Interviewer: The target is a DUF4911 domain-containing protein from a Thermoproteota archaeon, with the sequence: MSKRSSFVFPWMREKLYREIRDLGLYVRMHGYEYLIADDRRIVALLFLEPWIDKAELRVLVPEGELVEKVLSKIRLLDQHLNVEVIYLPPIEAT

The starting nanobody, numbered sequentially along its chain, is: QVQLQESGGGLVQAGGSLRLSCAASGSISSRDFMGWYRQAPGKQREFVAISFSAFTYPAGSVKGRFTISRDNAKNTVYLQMNSLEPEDTAVYYCNVLIRRDSYWGQGTQVTVSA

Designer: All the structures and effects here are computed predictions, plausible but unverified by measurement.

Interviewer: Does F33Y, in the binder's CDR1, weaken binding?

Designer: Yes, it is predicted to. Phenylalanine rests against the target's L45, R58, L60 and L88. Tyrosine keeps only L45 and picks up I91, perhaps because its hydroxyl suits this largely hydrophobic patch poorly. The starting design remains the current lead.

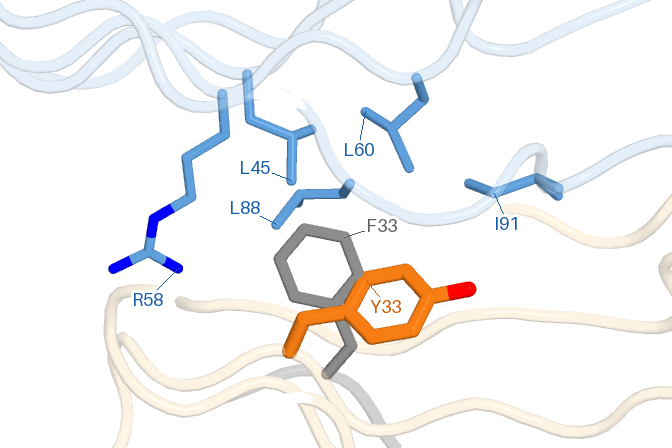
F33Y near target L45, R58, L60, L88 and I91, with the old side chain gray, the new one orange and target residues blue. Each close-up shows one of several predicted models, with close polar atoms joined by dashes; a bond that most other predictions lack is treated as absent in the text.

Interviewer: Does S102N, in CDR3, compromise binding relative to the current lead?

Designer: No, the predictions roughly match. Serine has no consistent contact, and asparagine only grazes target P89, so the substitution is not kept.

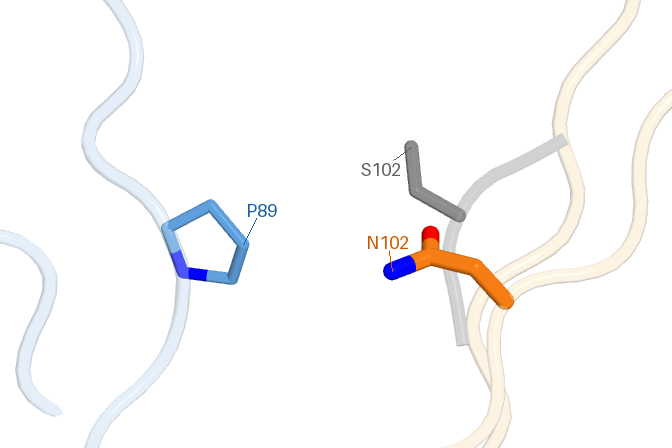
S102N beside target P89.

Interviewer: With A54Y in CDR2, would the binder hold on more firmly?

Designer: No, about as firmly as before, by prediction. Alanine already touches target H30, and tyrosine adds target E33. There seems to be room for a ring but little reward for it, so alanine stays.

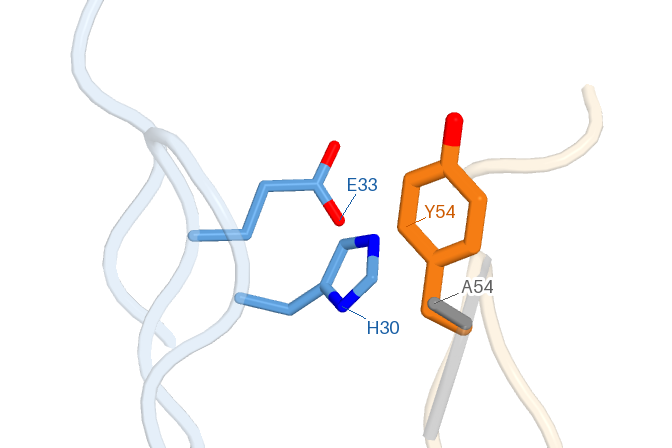
A54Y with target H30 and E33.

Interviewer: Does F52V/Y57F/R100T, spanning CDR2 and CDR3, weaken binding?

Designer: No, it greatly strengthens predicted binding and becomes the current lead. Binder F52 touches target L35, L45 and F47, whereas valine touches only L45, which binder F55 now reaches too. The ring at 57 trades target L35 for R40 and R41 while keeping I42. Binder R100 lies against target I86, while threonine just brushes I86, Y87 and P89. The smaller residue at 52 may let CDR2 settle closer, but no single substitution can take the credit.

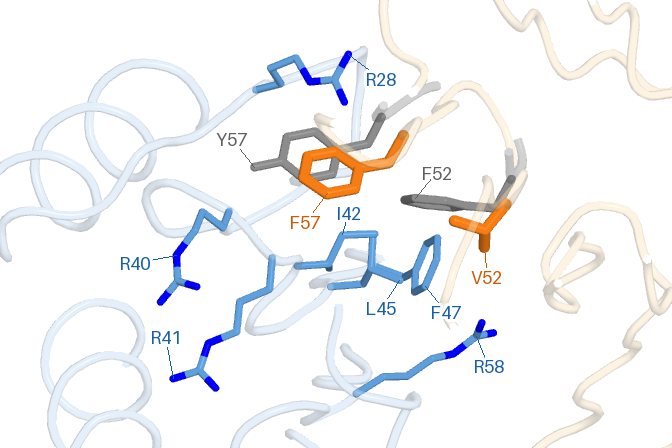
Y57F and F52V with target R40, R41, I42, L45 and F47.

Interviewer: Does R31L/F57Y/L97F, one substitution in each CDR, compromise binding?

Designer: Yes, severely in the prediction, and no reliable bound structure emerges. In the current lead, binder R31 forms salt bridges with target E33 and E49, lies against target F47 and makes a backbone hydrogen bond with target R58. Leucine cannot supply that charge, a plausible cause. But binder F57 and L97, the latter resting on target L88 and P89, change too.

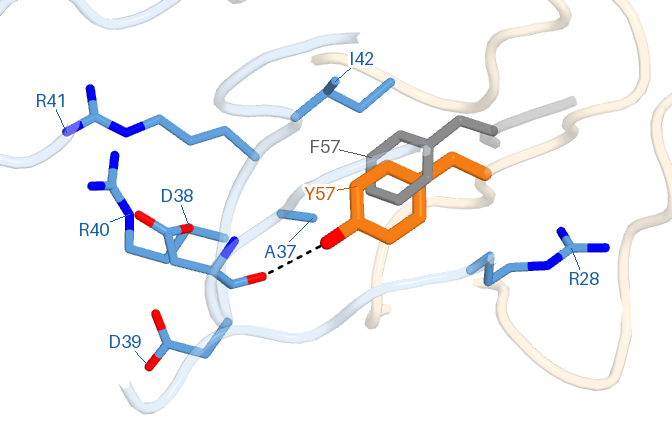
F57Y with target R40, R41 and I42.

Interviewer: Would V52E give a firmer hold?

Designer: No, a far weaker one is expected, and the binder cannot be placed with confidence. Valine sits against target L45, so glutamate probably pushes a charge into a hydrophobic contact.

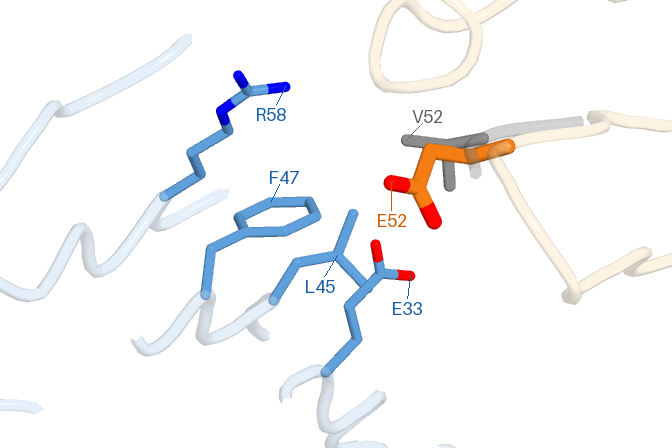
V52E with target E33, L45, F47 and R58.

Interviewer: Does R31E/V52I/F57L weaken binding?

Designer: Yes, the predicted loss is large. Glutamate at 31 keeps the backbone hydrogen bond but loses both salt bridges and puts a negative charge near target E33. Isoleucine still meets target L45, and leucine at 57 touches target L35 and I42, giving up R40 and R41. Repulsion is a likely contributor, though it isn't isolated.

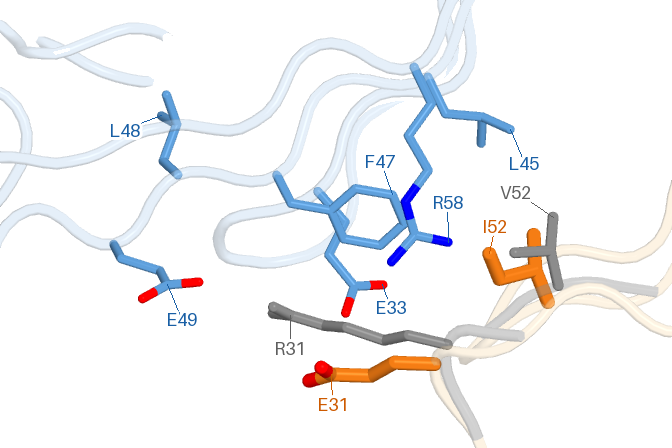
R31E and V52I with target E33, L45, F47, E49 and R58.

Interviewer: Does F57Y alone compromise binding?

Designer: No, its predicted binding is about level. Tyrosine keeps target I42 and loses R40 and R41, suggesting those two contacts are dispensable. It also points to the other substitutions in R31L/F57Y/L97F as the trouble. Phenylalanine stays.

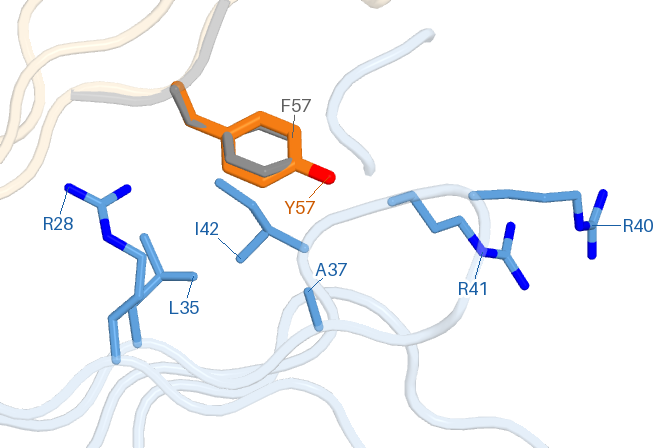
F57Y with target L35, R40, R41 and I42.

Interviewer: Would the binder grip more firmly with R31K/V52M/A54M?

Designer: No, much less firmly in the model. Lysine keeps the salt bridge to target E49 but not to E33. Methionine at 52 adds target F47 to L45, and methionine at 54 stays on target H30. Meanwhile binder F55 loses target L45, and binder F57 loses target R40. Keeping a positive charge at 31 is not enough in this combination.

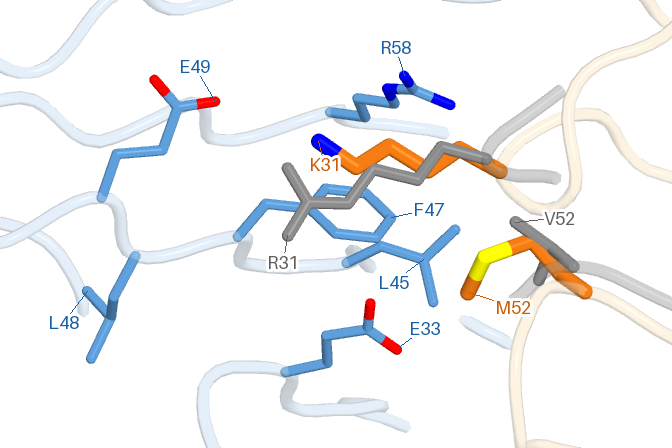
R31K and V52M with target E33, L45, F47 and E49.

Interviewer: Does V52K/A54K/R99K weaken binding?

Designer: Yes, sharply by prediction, leaving no dependable arrangement to inspect. Lysines replace the small residues facing target L45 and H30, and the CDR3 arginine that pairs with target E56 and E84. Given V52E, I suspect the charge at 52, but the three effects can't be separated.

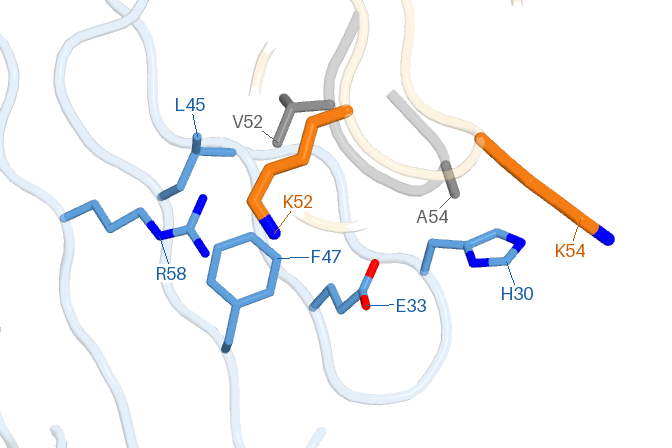
V52K and A54K laid onto the earlier design's pose, with target H30, E33 and L45.

Interviewer: Does L97P compromise binding?

Designer: Yes, modelled binding falls. Proline keeps target P89 but swaps L88 for I91. Binder D32 gains a salt bridge to target R58, and the binder's framework F47 moves from target I91 to A93. However, binder R31 loses target E33 and binder F55 loses target L45. Proline's constrained backbone may unsettle the fit well beyond CDR3.

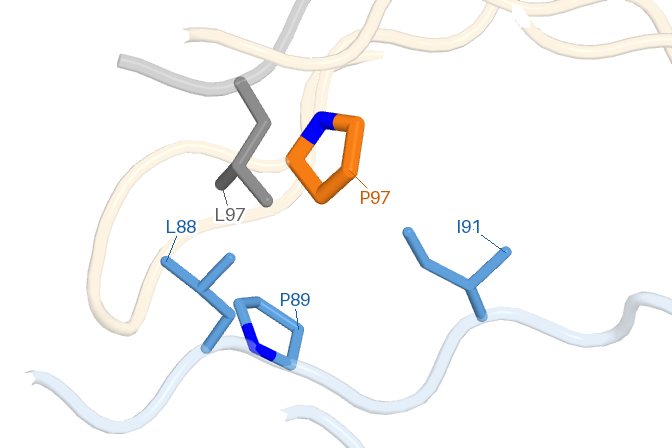
L97P with target L88, P89 and I91.

Interviewer: Would V52L hold the target more firmly?

Designer: No, the computed hold is far weaker. Leucine touches target F47 as well as L45, yet binder F55 loses its contact with L45. One extra carbon and different branching may crowd this spot, so an added contact need not mean a better fit.

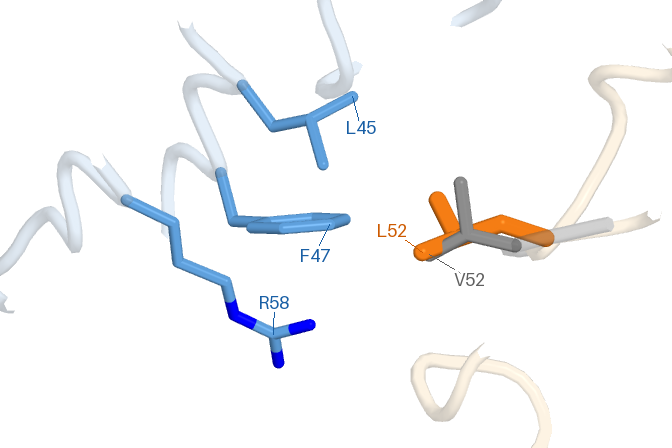
V52L with target L45, F47 and R58.

Interviewer: Does V52L/F57Y weaken binding?

Designer: Yes, it is predicted to, though less drastically than V52L alone. Leucine now touches only target L45, while tyrosine lies against target R28, L35 and I42 instead of R40, R41 and I42. Tyrosine makes little difference by itself, so it may be helping CDR2 accommodate the leucine.

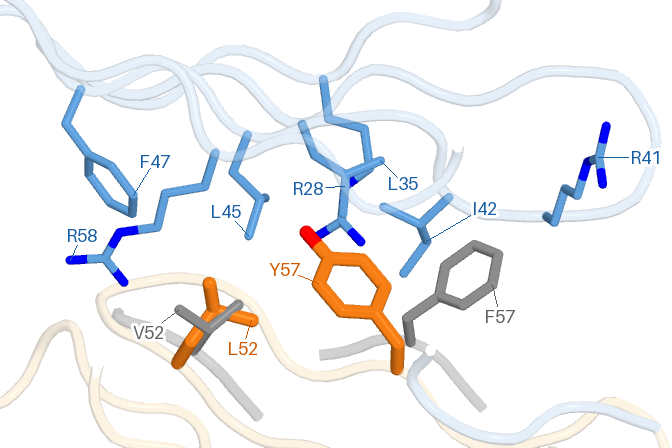
F57Y and V52L with target R28, L35, I42 and L45.

Interviewer: Does R31W/T56I compromise binding?

Designer: Yes, heavily, according to the model. Tryptophan hydrogen-bonds to target E33 and touches target F47, E49 and R58, but forms no salt bridges. In CDR2, binder T56 has a backbone hydrogen bond with target R28, while isoleucine makes no lasting contact. Binder F55 also loses target L45, and binder F57 loses target R40. Either substitution could be responsible.

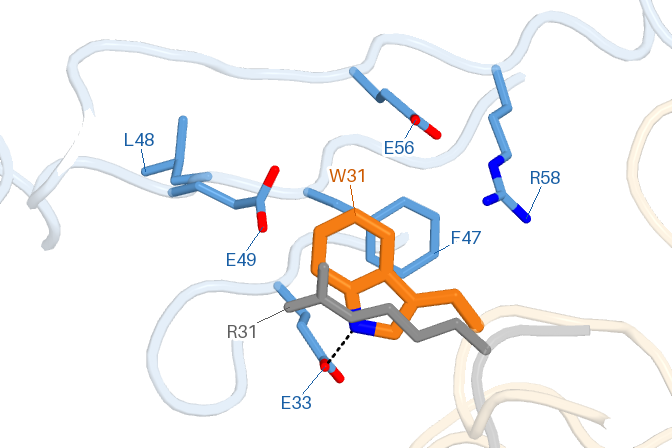
R31W with target E33, F47, E49 and R58.

Interviewer: Would T56W/L97W make for a firmer hold?

Designer: No, a weaker one is predicted. Tryptophan at 56 loses the bond to target R28 and gains nothing steady. At 97 it keeps target P89 but not L88, and binder R99 loses its salt bridge to target E56. The big rings seem to find no surface that suits them.

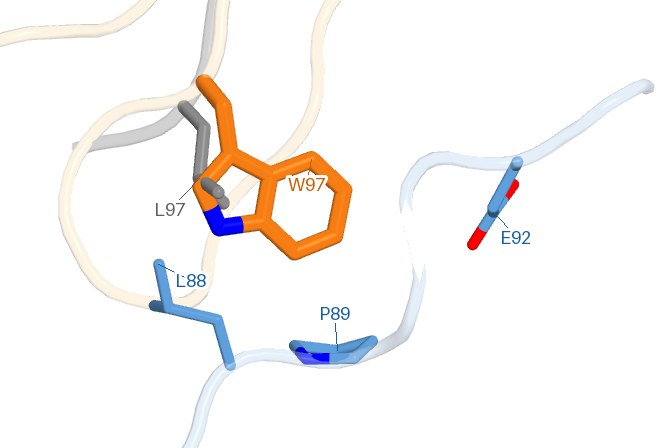
L97W with target L88, P89 and E92.

Interviewer: Does V52L/L97N/I98R weaken binding?

Designer: Yes, the expected drop is large. Leucine at 52 stays on target L45. Asparagine hydrogen-bonds to the backbone of target P89 but gives up L88, which arginine at the previously unengaged 98 only skims, along with P89. Binder R31 trades target E33 for E56, and binder D32 pairs with target R58, while binder F47 and F55 lose target I91 and L45 respectively. V52L alone is about as damaging, so the CDR3 substitutions are hard to judge.

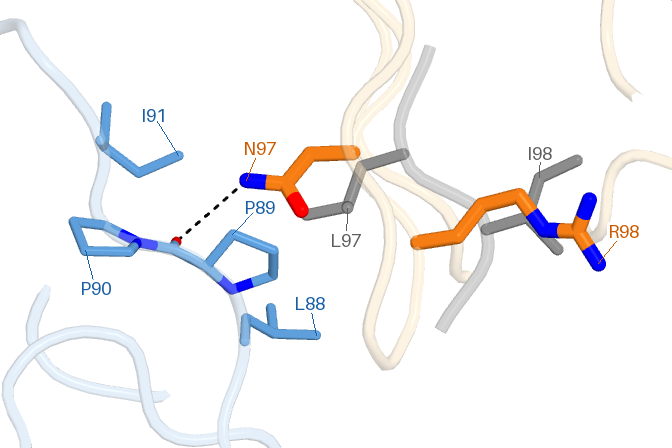
L97N and I98R with target L88, P89, P90 and I91.

Interviewer: Does R31T/F55L compromise binding?

Designer: Yes, predicted binding falls steeply, with no trustworthy placement on the target. Threonine cannot make the salt bridges of binder R31. Binder F55 nestles among target R28, H30, E33, Y34, L35 and L45, a site leucine may fill poorly. Two apparent anchors change together, so their shares are unknown.

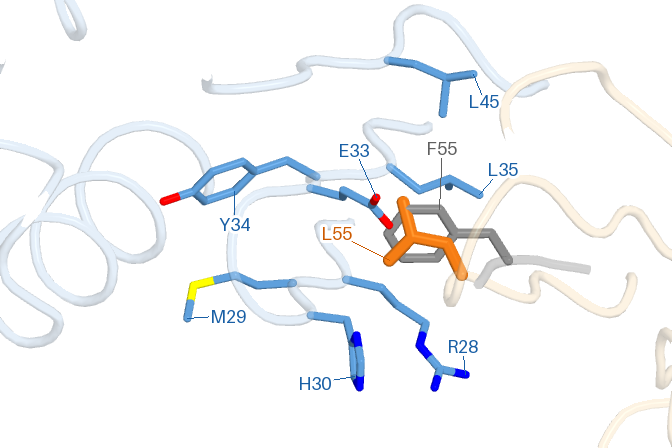
F55L with target R28, H30, E33, Y34, L35 and L45.

Interviewer: With I98T/R99K, would the binder hold on more firmly?

Designer: Yes, more firmly by prediction, and this variant becomes the current lead. Threonine lightly touches target L88 and P89, where isoleucine makes no steady contact. Lysine gives up the salt bridges to target E56 and E84 and lies against target I86 and R58, despite sharing R58's charge. The binder shifts, its R31 exchanging target E33 for E56 and also resting against R58. Binder F47 loses target I91, and binder F57 loses target R40. The contacts don't readily explain the gain, and neither substitution is isolated.

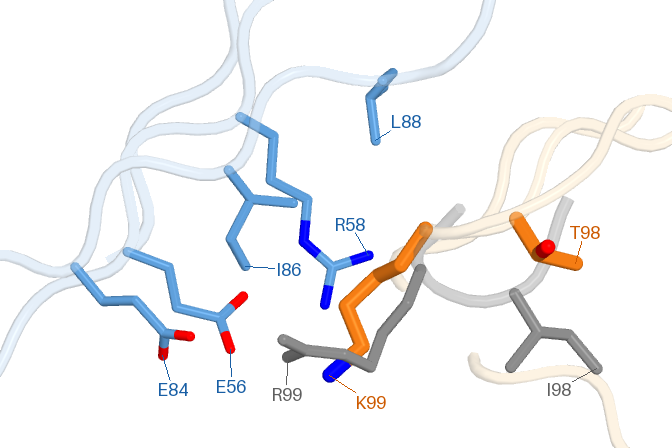
R99K and I98T with target E56, R58, E84, I86 and L88.

Interviewer: Does F33L weaken binding?

Designer: No, it strengthens predicted binding and is kept. Leucine retains target L45 while giving up L60 and L88. Elsewhere, binder I50 gains target I42, and binder F57 gains target L35 and A37. A smaller hydrophobic side chain may let CDR2 seat more closely.

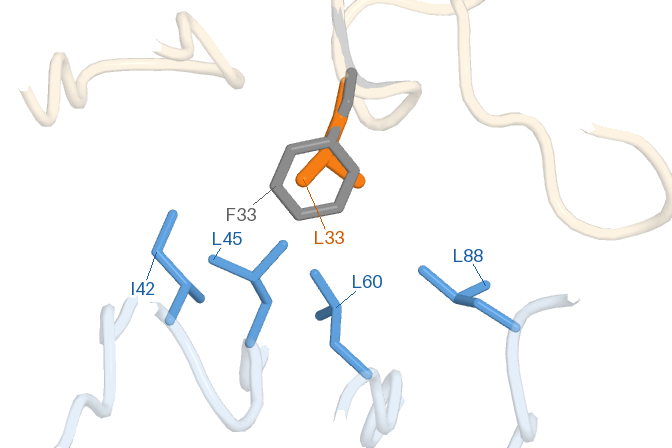
F33L with target I42, L45, L60 and L88.

Interviewer: Which design comes out best overall?

Designer: That variant, which carries F33L/F52V/Y57F/I98T/R99K/R100T. It is predicted to bind far better than the starting design, with a confidently modelled interface. Its sequence is: QVQLQESGGGLVQAGGSLRLSCAASGSISSRDLMGWYRQAPGKQREFVAISVSAFTFPAGSVKGRFTISRDNAKNTVYLQMNSLEPEDTAVYYCNVLTKTDSYWGQGTQVTVSA

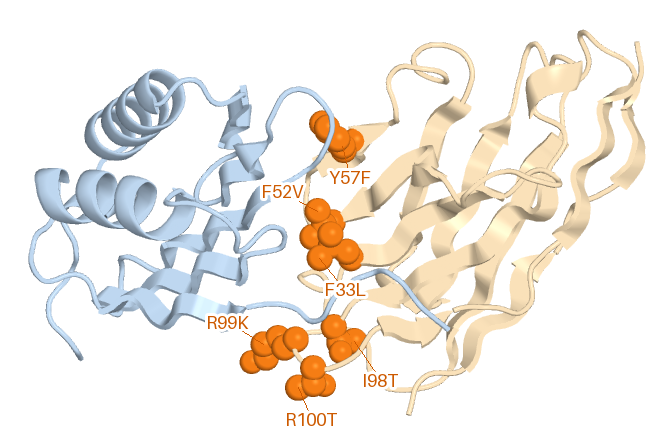
The final complex, with the target pale blue, the binder pale orange and side chains that differ from the start as orange spheres.

Interviewer: What does this target want from a binder?

Designer: The predictions favor compact hydrophobic side chains against target L45: leucine at binder 33 and valine at 52. They favor aromatic rings alongside, with binder F55 in the site running from target R28 to L35 and binder F57 near target I42, where tyrosine is also tolerated. Binder S53 and T56 add hydrogen bonds to target E33 and R28.

Arginine looks best at binder 31, pairing with target E49 and E56 while binder D32 pairs with target R58. Every variant replacing that arginine fares far worse, although each carries other substitutions. In CDR3, the predictions favor L97 against target L88, P89 and I91, and T98 together with K99. Binder S102 and framework W104 hydrogen-bond to the backbone of target I91.

They disfavor charge or extra bulk at binder 52, tyrosine at 33 and proline at 97. Variants that replace binder F55 or T56 also do poorly, though only combinations show it. Overall, the predictions favor side chains that let their neighbors fit over those that simply touch more of the target.